Side-chain swaps in a nanobody against a helix-turn-helix protein

The target is a helix-turn-helix domain-containing protein from Actinomycetota, possibly a single domain of it.

Target sequence: MDEKVAKTPRPHMLDVDEVAELLRIKKGSAYEVIRKINAEQEARGRVVIRGRVRSDVFDALYFPEVD

Starting nanobody, numbered sequentially along the chain: QVQLVESGGGLVQAGGSLRLSCAASGRLDSNYAIGWFRQAPGKEREIVGAIIWSLDRTYYADSVRGRVTISRDYAQNTVYLQMNSLKPEDTAVYYCAARRVYYDEDSGELTIENYWGQGTQVTVSS

Computed backbone of the complex, before any changes:
Amino acid sequence: MDEKVAKTPRPHMLDVDEVAELLRIKKGSAYEVIRKINAEQEARGRVVIRGRVRSDVFDALYFPEVD
Amino acid sequence: QVQLVESGGGLVQAGGSLRLSCAASGRLDSNYAIGWFRQAPGKEREIVGAIIWSLDRTYYADSVRGRVTISRDYAQNTVYLQMNSLKPEDTAVYYCAARRVYYDEDSGELTIENYWGQGTQVTVSS
């Protein structure tokens, strides 16, 4: 992957269907996950879009050390 | 449950190269991401880089950017860290971690499943 030096288009916004597929959860639960992530982002003074989450923010769930 | 074994560490001269391996046993499905970390004596463990299996994305810490590459072999269930242009400050124990984000629909909580390897020593002499 990185050997191709491909850069993911950024910021890419994940929608609820993408989050549901990535976490293998119901669509209703994916809305809740996005809401929780966005609440944390807003608490940090960042602008959010309802029903969307930046892919880099979502990836940070796996490796918060990257922040 | 996942077990991780790092290998490939050793003594290398500054400017040299090493390839570390993280072999996984057990089930790693597309939901797992693999990260490489290192810990020098007396310092906190720090991330070196990560590959997010489900999103096929790669991250590298600024301190190693341009000098390392993470790759994976799906058939061998192994992730590699290629390190080039090694410096004495790269001396550390290197660990891999496998992580999955899990959402418990009953409790409404996000949980990180995390498995660490035992580590492999890398020593870079001047």

All structures and effects on binding here are computed estimates that no experiment has tested.

1. If Y59L and V101K were the only differences from the starting design, would predicted binding stay the same? No, it would fall sharply. The binder's Tyr59, in CDR2, rests on target Val66, and its Val101, in CDR3, nestles against target Leu23, Leu61 and Tyr62. The variant has no reliable placement. A charged lysine in that hydrophobic patch is a plausible cause, but the swaps are not tested separately.

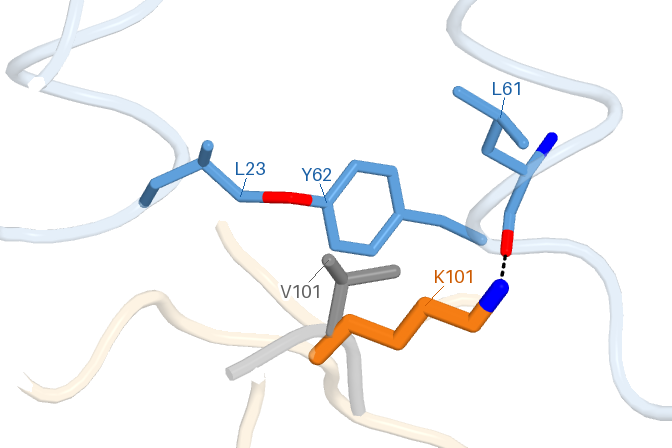
V101K near target Leu23, Leu61 and Tyr62, with the old side chain gray, the new one orange and target residues blue. In every panel, a dashed line is a polar contact in that particular model; the discussion ignores those that don't recur across predictions.

2. In brief, what is the expected effect of D56W on binding? Essentially none. The binder's Asp56, in CDR2, has no lasting partner. Tryptophan reaches target Lys7, but that added contact brings no evident benefit.

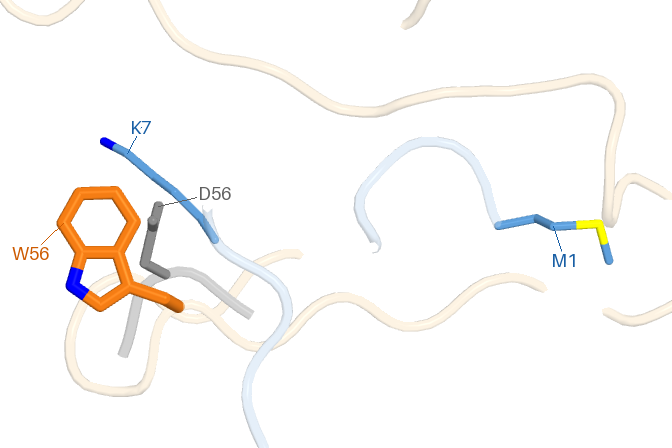
D56W with target Met1 and Lys7.

3. What verdict describes the predicted consequence of A33F for binding? Collapse. The binder's Ala33, in CDR1, lies against target Tyr62 and Phe63, and with phenylalanine there the complex cannot be modeled with confidence. The likely reason is that the target's rings leave no room for another.

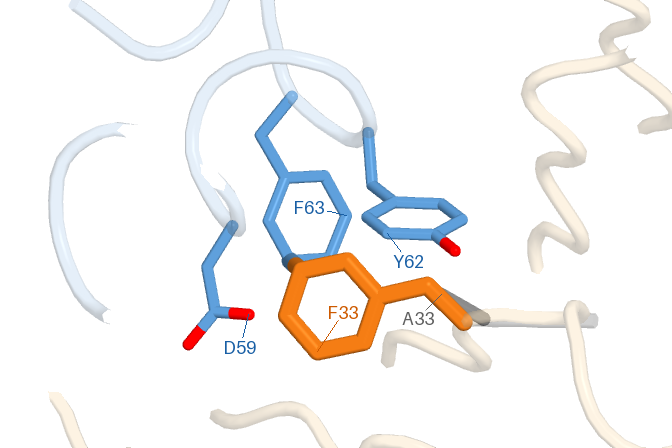
A33F with target Asp59, Tyr62 and Phe63.

4. Does S54K improve the fit to the target? No, predicted binding is about the same. The binder's Ser54, in CDR2, only grazes target Leu22, and lysine finds no regular partner, so little is lost or gained.

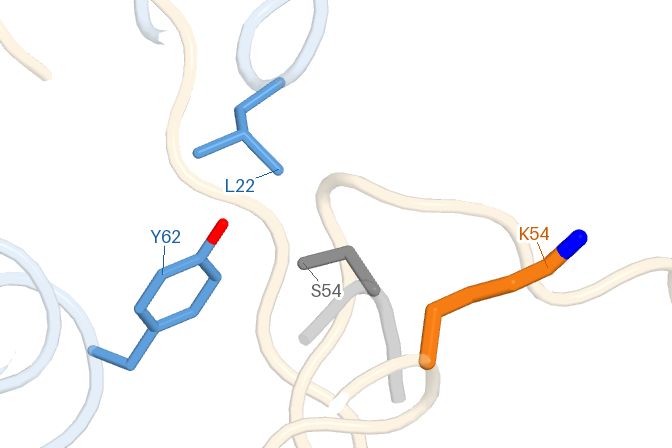
S54K with target Leu22 and Tyr62.

5. With D56Y as the only change, would predicted binding hold steady? Yes, more or less. Neither aspartate nor tyrosine at this binder position keeps hold of the target, and a ring has little to offer without a surface to lie on.

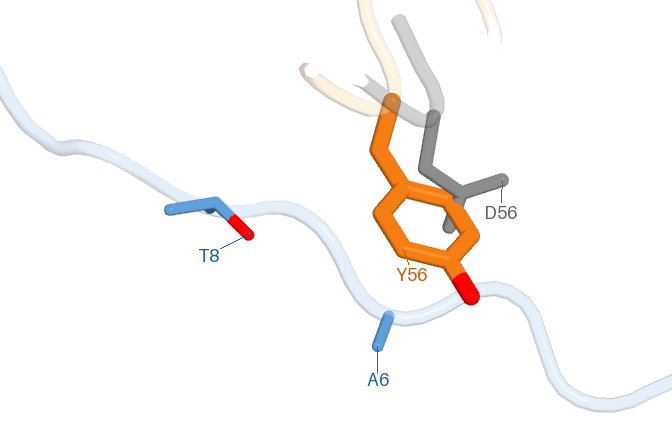
D56Y near target Ala6 and Thr8, with the old binder laid onto the new pose.

6. What should we expect I112A to do to binding? Diminish it. The binder's Ile112, in CDR3, just brushes target Leu61, and alanine loses even that. Binder Arg99 also rearranges, gaining contact with target Tyr62 and Pro64, moving its backbone-directed hydrogen bond from Tyr62 to Leu61, and losing its salt bridge to Glu65. The binder's framework Phe37 comes off target Phe63. Isoleucine may therefore brace the residues that do the binding.

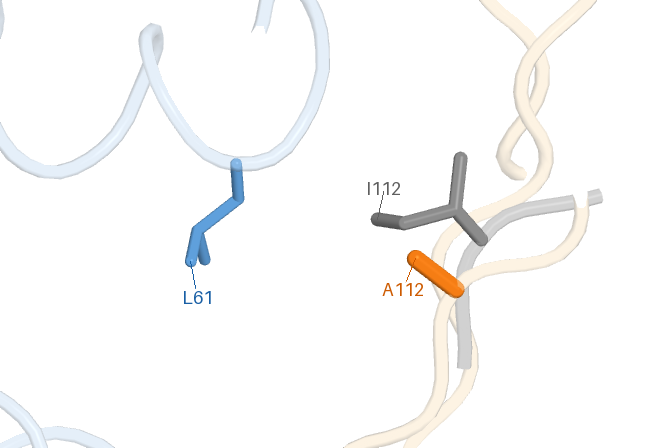
I112A with target Leu61.

7. What change in binding is predicted for D56S? Negligible. Serine, like the binder's original aspartate, makes no persistent contact, so the negative charge here seems dispensable.

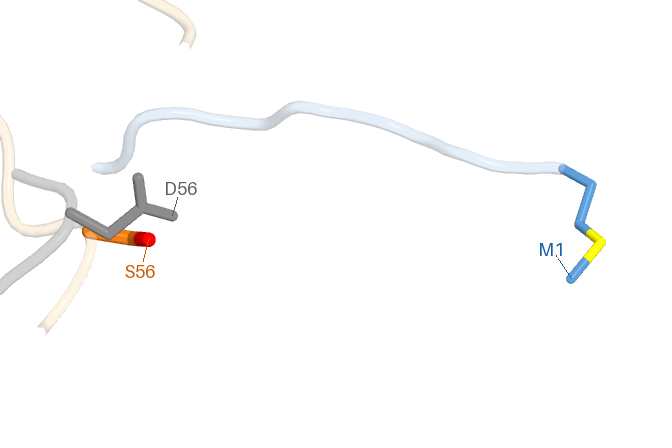
D56S with target Met1.

8. Does Y103E make the two surfaces more complementary? No, predicted binding worsens. The binder's Tyr103, in CDR3, covers target Ile25, Ser29 and Val33. Glutamate trades this packing for a salt bridge to target Lys36, while binder Glu105 loses its contact and hydrogen bond with Ser29. An ion pair, which must compete with water, apparently cannot repay those losses.

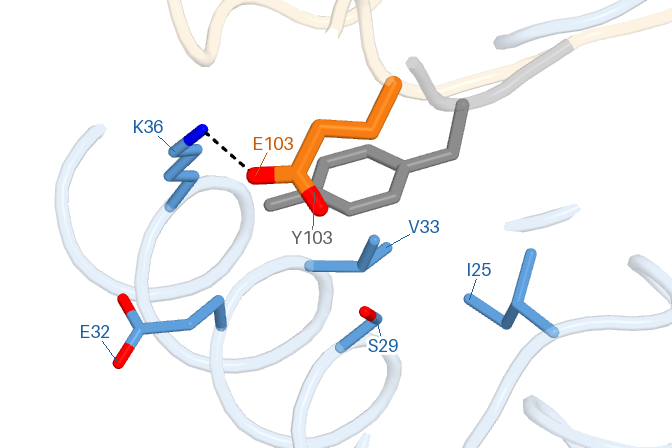
Y103E with target Ile25, Ser29, Glu32, Val33 and Lys36.

9. If D56N alone were introduced, would predicted binding remain the same? Yes, roughly. Asparagine keeps the size of the binder's aspartate without its charge, and it too stays unengaged with the target.

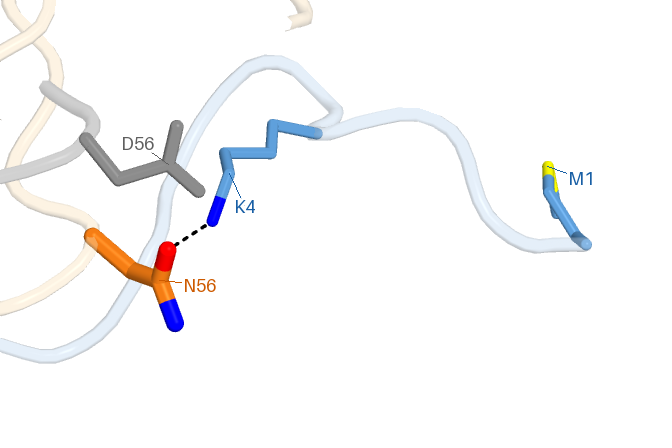
D56N with target Met1 and Lys4.

10. What is the expected effect on binding of D56I together with Y59I? Little or none. Binder position 56 still lacks a partner, and Ile59 leans on target Val66 as tyrosine does. An aliphatic side chain seems adequate for that contact, which casts more suspicion on the lysine in trial 1.

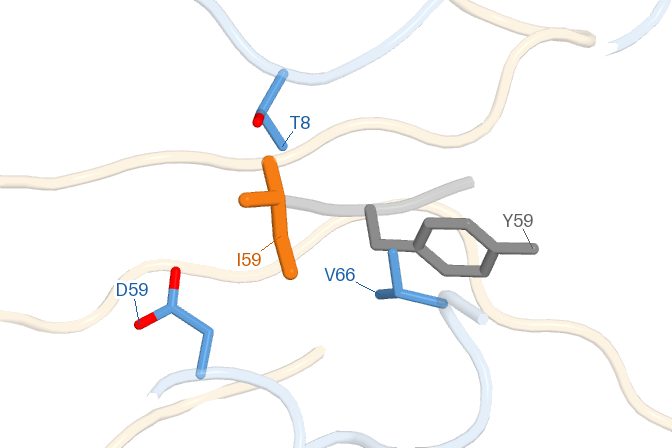
Y59I with target Thr8, Asp59 and Val66.

11. Which word sums up predicted binding after E105Q? Decline. The binder's Glu105, in CDR3, packs against target Ile25, Lys26 and Ser29, hydrogen bonding to Ser29 and the backbone of Lys26. Glutamine has nearly the same shape, yet only skims these residues. The site probably needs a carboxylate, a stronger hydrogen bond acceptor than an amide.

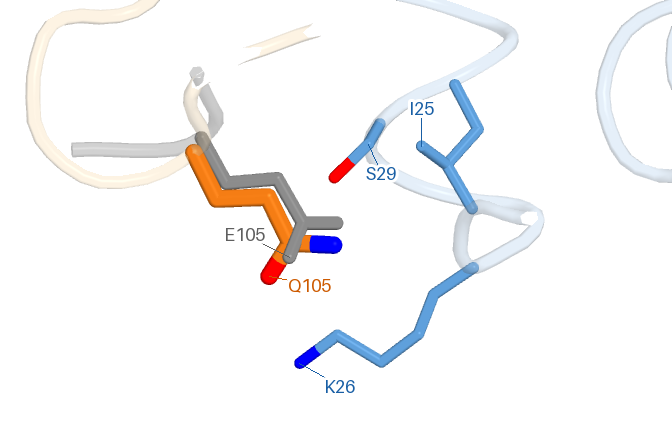
E105Q with target Ile25, Lys26 and Ser29.

12. Do R57K and T58I improve the interface? No, predicted binding barely moves. The binder's Arg57, in CDR2, forms a salt bridge with target Asp59 and a hydrogen bond with Ser55, but sits near the like charge of target Arg10. Lysine keeps the bridge and sheds both the hydrogen bond and that unfavorable neighbor, changes that may offset each other. Neither side chain at binder position 58 engages the target consistently.

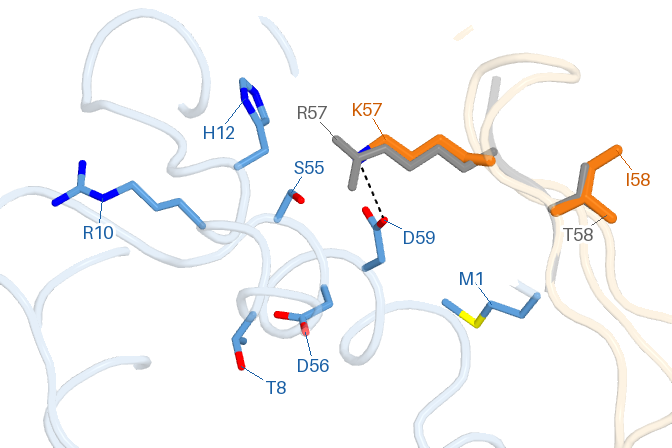
R57K and T58I with target Met1, Thr8, Arg10, His12, Ser55, Asp56 and Asp59.

13. If R57Y and L110Q were the only differences from the running best, would predicted binding be preserved? No, it would drop steeply. Tyrosine cannot replace the binder's salt bridge to target Asp59, and glutamine puts a polar group where binder Leu110, in CDR3, meets target Val33. No dependable complex emerges, and either swap or both could be responsible.

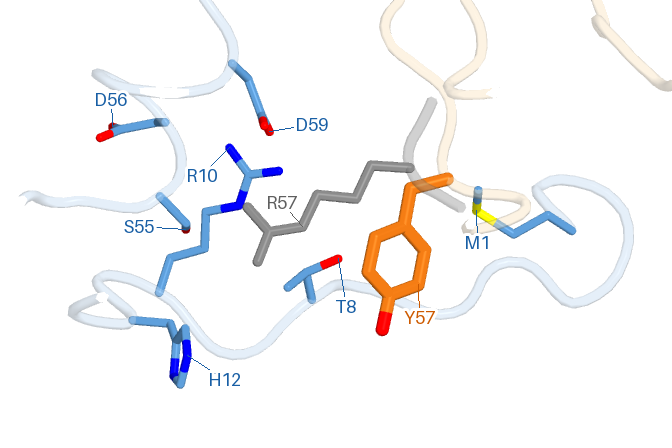
R57Y near target Arg10, Ser55, Asp56 and Asp59, with the variant laid onto the earlier design's pose.

14. What is L110F expected to do to binding? Enhance it. The binder's leucine touches only target Val33, whereas phenylalanine spans Val33 and Leu61. Binder Tyr103 also gains hydrogen bonds to target Glu32 and Lys36. The larger ring seems to fill out the hydrophobic contact and may help seat the tyrosine. This variant replaces the starting design as the running best.

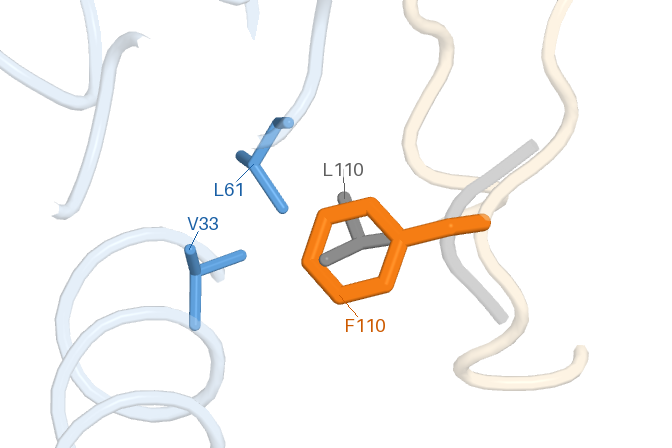
L110F with target Val33 and Leu61.

15. How does predicted binding respond to G35F with V101M? Weakens. The binder's Gly35, in CDR1, hardly meets target Phe63, while phenylalanine presses on Tyr62 and Phe63. Binder Met101 keeps valine's partners and adds target Phe58. Other contacts form too, but binder Ala33 and Phe37 both lose target Phe63, and Phe37 also loses Glu65. The added bulk may displace good packing, though neither swap can be singled out.

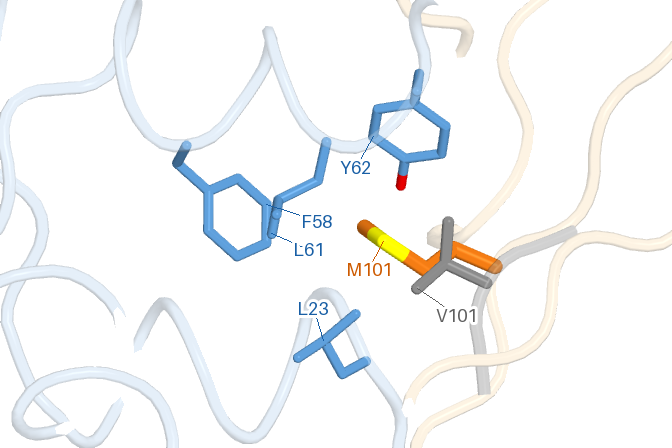
V101M with target Leu23, Phe58, Leu61 and Tyr62.

16. Does G35S give a better fit? No, predicted binding worsens. The binder's new serine makes only glancing contact with target Phe63 and Pro64, while framework Phe37 and Ile47 both lose Phe63. Binder Arg99 again shifts its hydrogen bond from the backbone of target Tyr62 to that of Leu61. Together with trial 15, this suggests that glycine leaves room that the target's Phe63 needs.

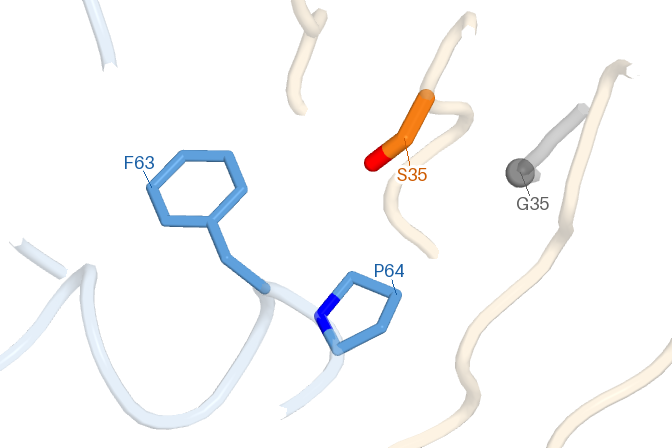
G35S with target Phe63 and Pro64.

17. If A33G and I34T were added to the running best, would predicted binding remain the same? No, it would increase. In the binder's CDR1, Gly33 touches target Tyr62 and Phe63 more lightly than alanine does, and Thr34, like isoleucine, scarcely reaches Phe63. The contacts do not explain the gain. Relief of crowding would fit trial 3, but neither swap is tested alone. Both are carried forward.

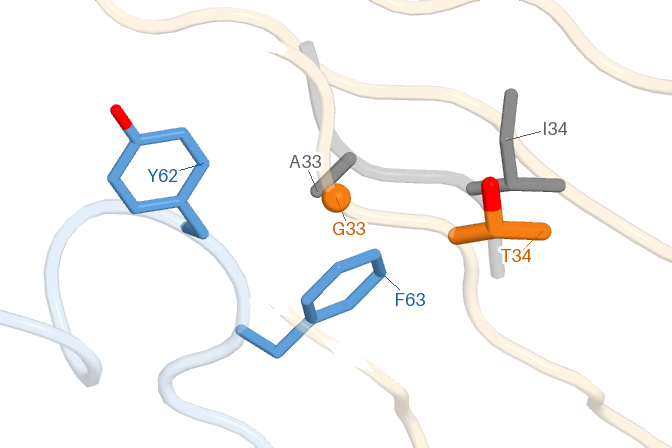
A33G and I34T with target Tyr62 and Phe63.

18. What is the expected effect of L55G on binding? An enhancement. The binder's Leu55, in CDR2, lies on target Leu22 in the starting design but has no stable contact in the running best, and glycine has none either. Any benefit is presumably indirect, perhaps through greater backbone freedom in the loop. The swap joins the running best.

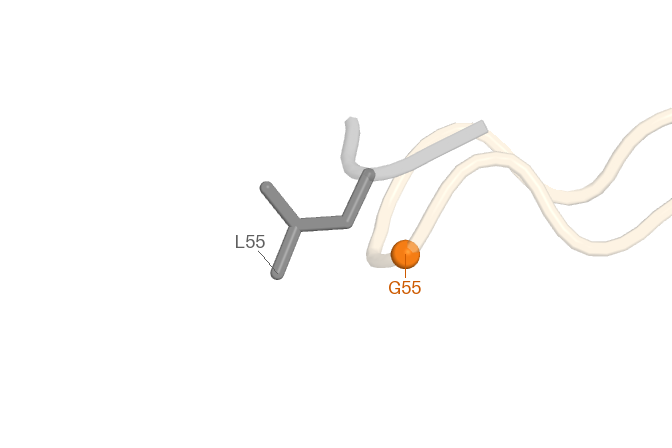
L55G, with no target residue close enough to be drawn.

19. What verdict describes the predicted consequence of E105K for binding? Decline. Lysine forfeits the binder's hydrogen bonds to target Ser29 and the Lys26 backbone, and only brushes Ser29 and Glu32. Binder Phe110 gains contact with target Lys36, but binder Tyr103 loses its hydrogen bond to that residue and its packing on Ile25. As with glutamine, the missing carboxylate is the likely cause.

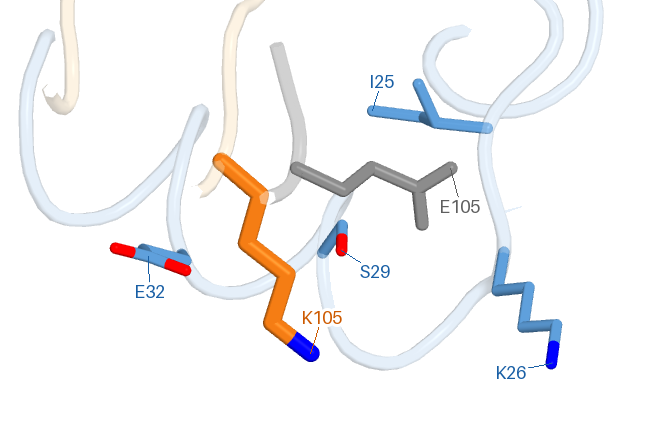
E105K with target Ile25, Lys26, Ser29 and Glu32.

The best design overall is that of trial 18, carrying A33G, I34T, L55G and L110F. Its interface is modeled with confidence, and it is predicted to bind far better than the starting nanobody.

Final sequence: QVQLVESGGGLVQAGGSLRLSCAASGRLDSNYGTGWFRQAPGKEREIVGAIIWSGDRTYYADSVRGRVTISRDYAQNTVYLQMNSLKPEDTAVYYCAARRVYYDEDSGEFTIENYWGQGTQVTVSS

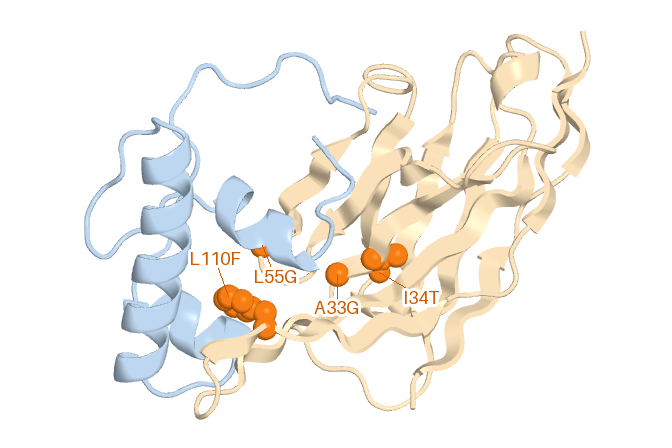
The whole final complex, with the target pale blue, the binder pale orange and the side chains that differ from the start as orange spheres.

What, then, does this target want from a binder? The predictions favor a close but uncrowded fit around its Tyr62 and Phe63. The binder's Phe37, Ile47, Ala50 and Ile52 supply hydrophobic packing there, while positions 33 and 35 do best as glycine, the former tested only alongside Thr34. Binder Arg99 pairs with target Glu65 and the Tyr62 backbone, apparently supported by Ile112.

Along the binder's CDR3, the predictions favor valine at 101 against target Leu23, Leu61 and Tyr62, tyrosine at 103 over Ile25, Ser29 and Val33, and phenylalanine at 110 across Val33 and Leu61. Binder position 105 prefers glutamate for its hydrogen bonds to target Ser29 and the Lys26 backbone. A positive side chain at binder position 57 appears to suit target Asp59, and binder Asp29, though never varied, retains its salt bridge to target Arg24.

In CDR2, glycine is favored at 55, while 54, 56, 58 and 59 tolerate some change without predicted gain. The models argue against adding bulk beside the target's Phe63, placing charged or polar groups on its hydrophobic patches, and giving up established packing or hydrogen bonds for a new charge pair.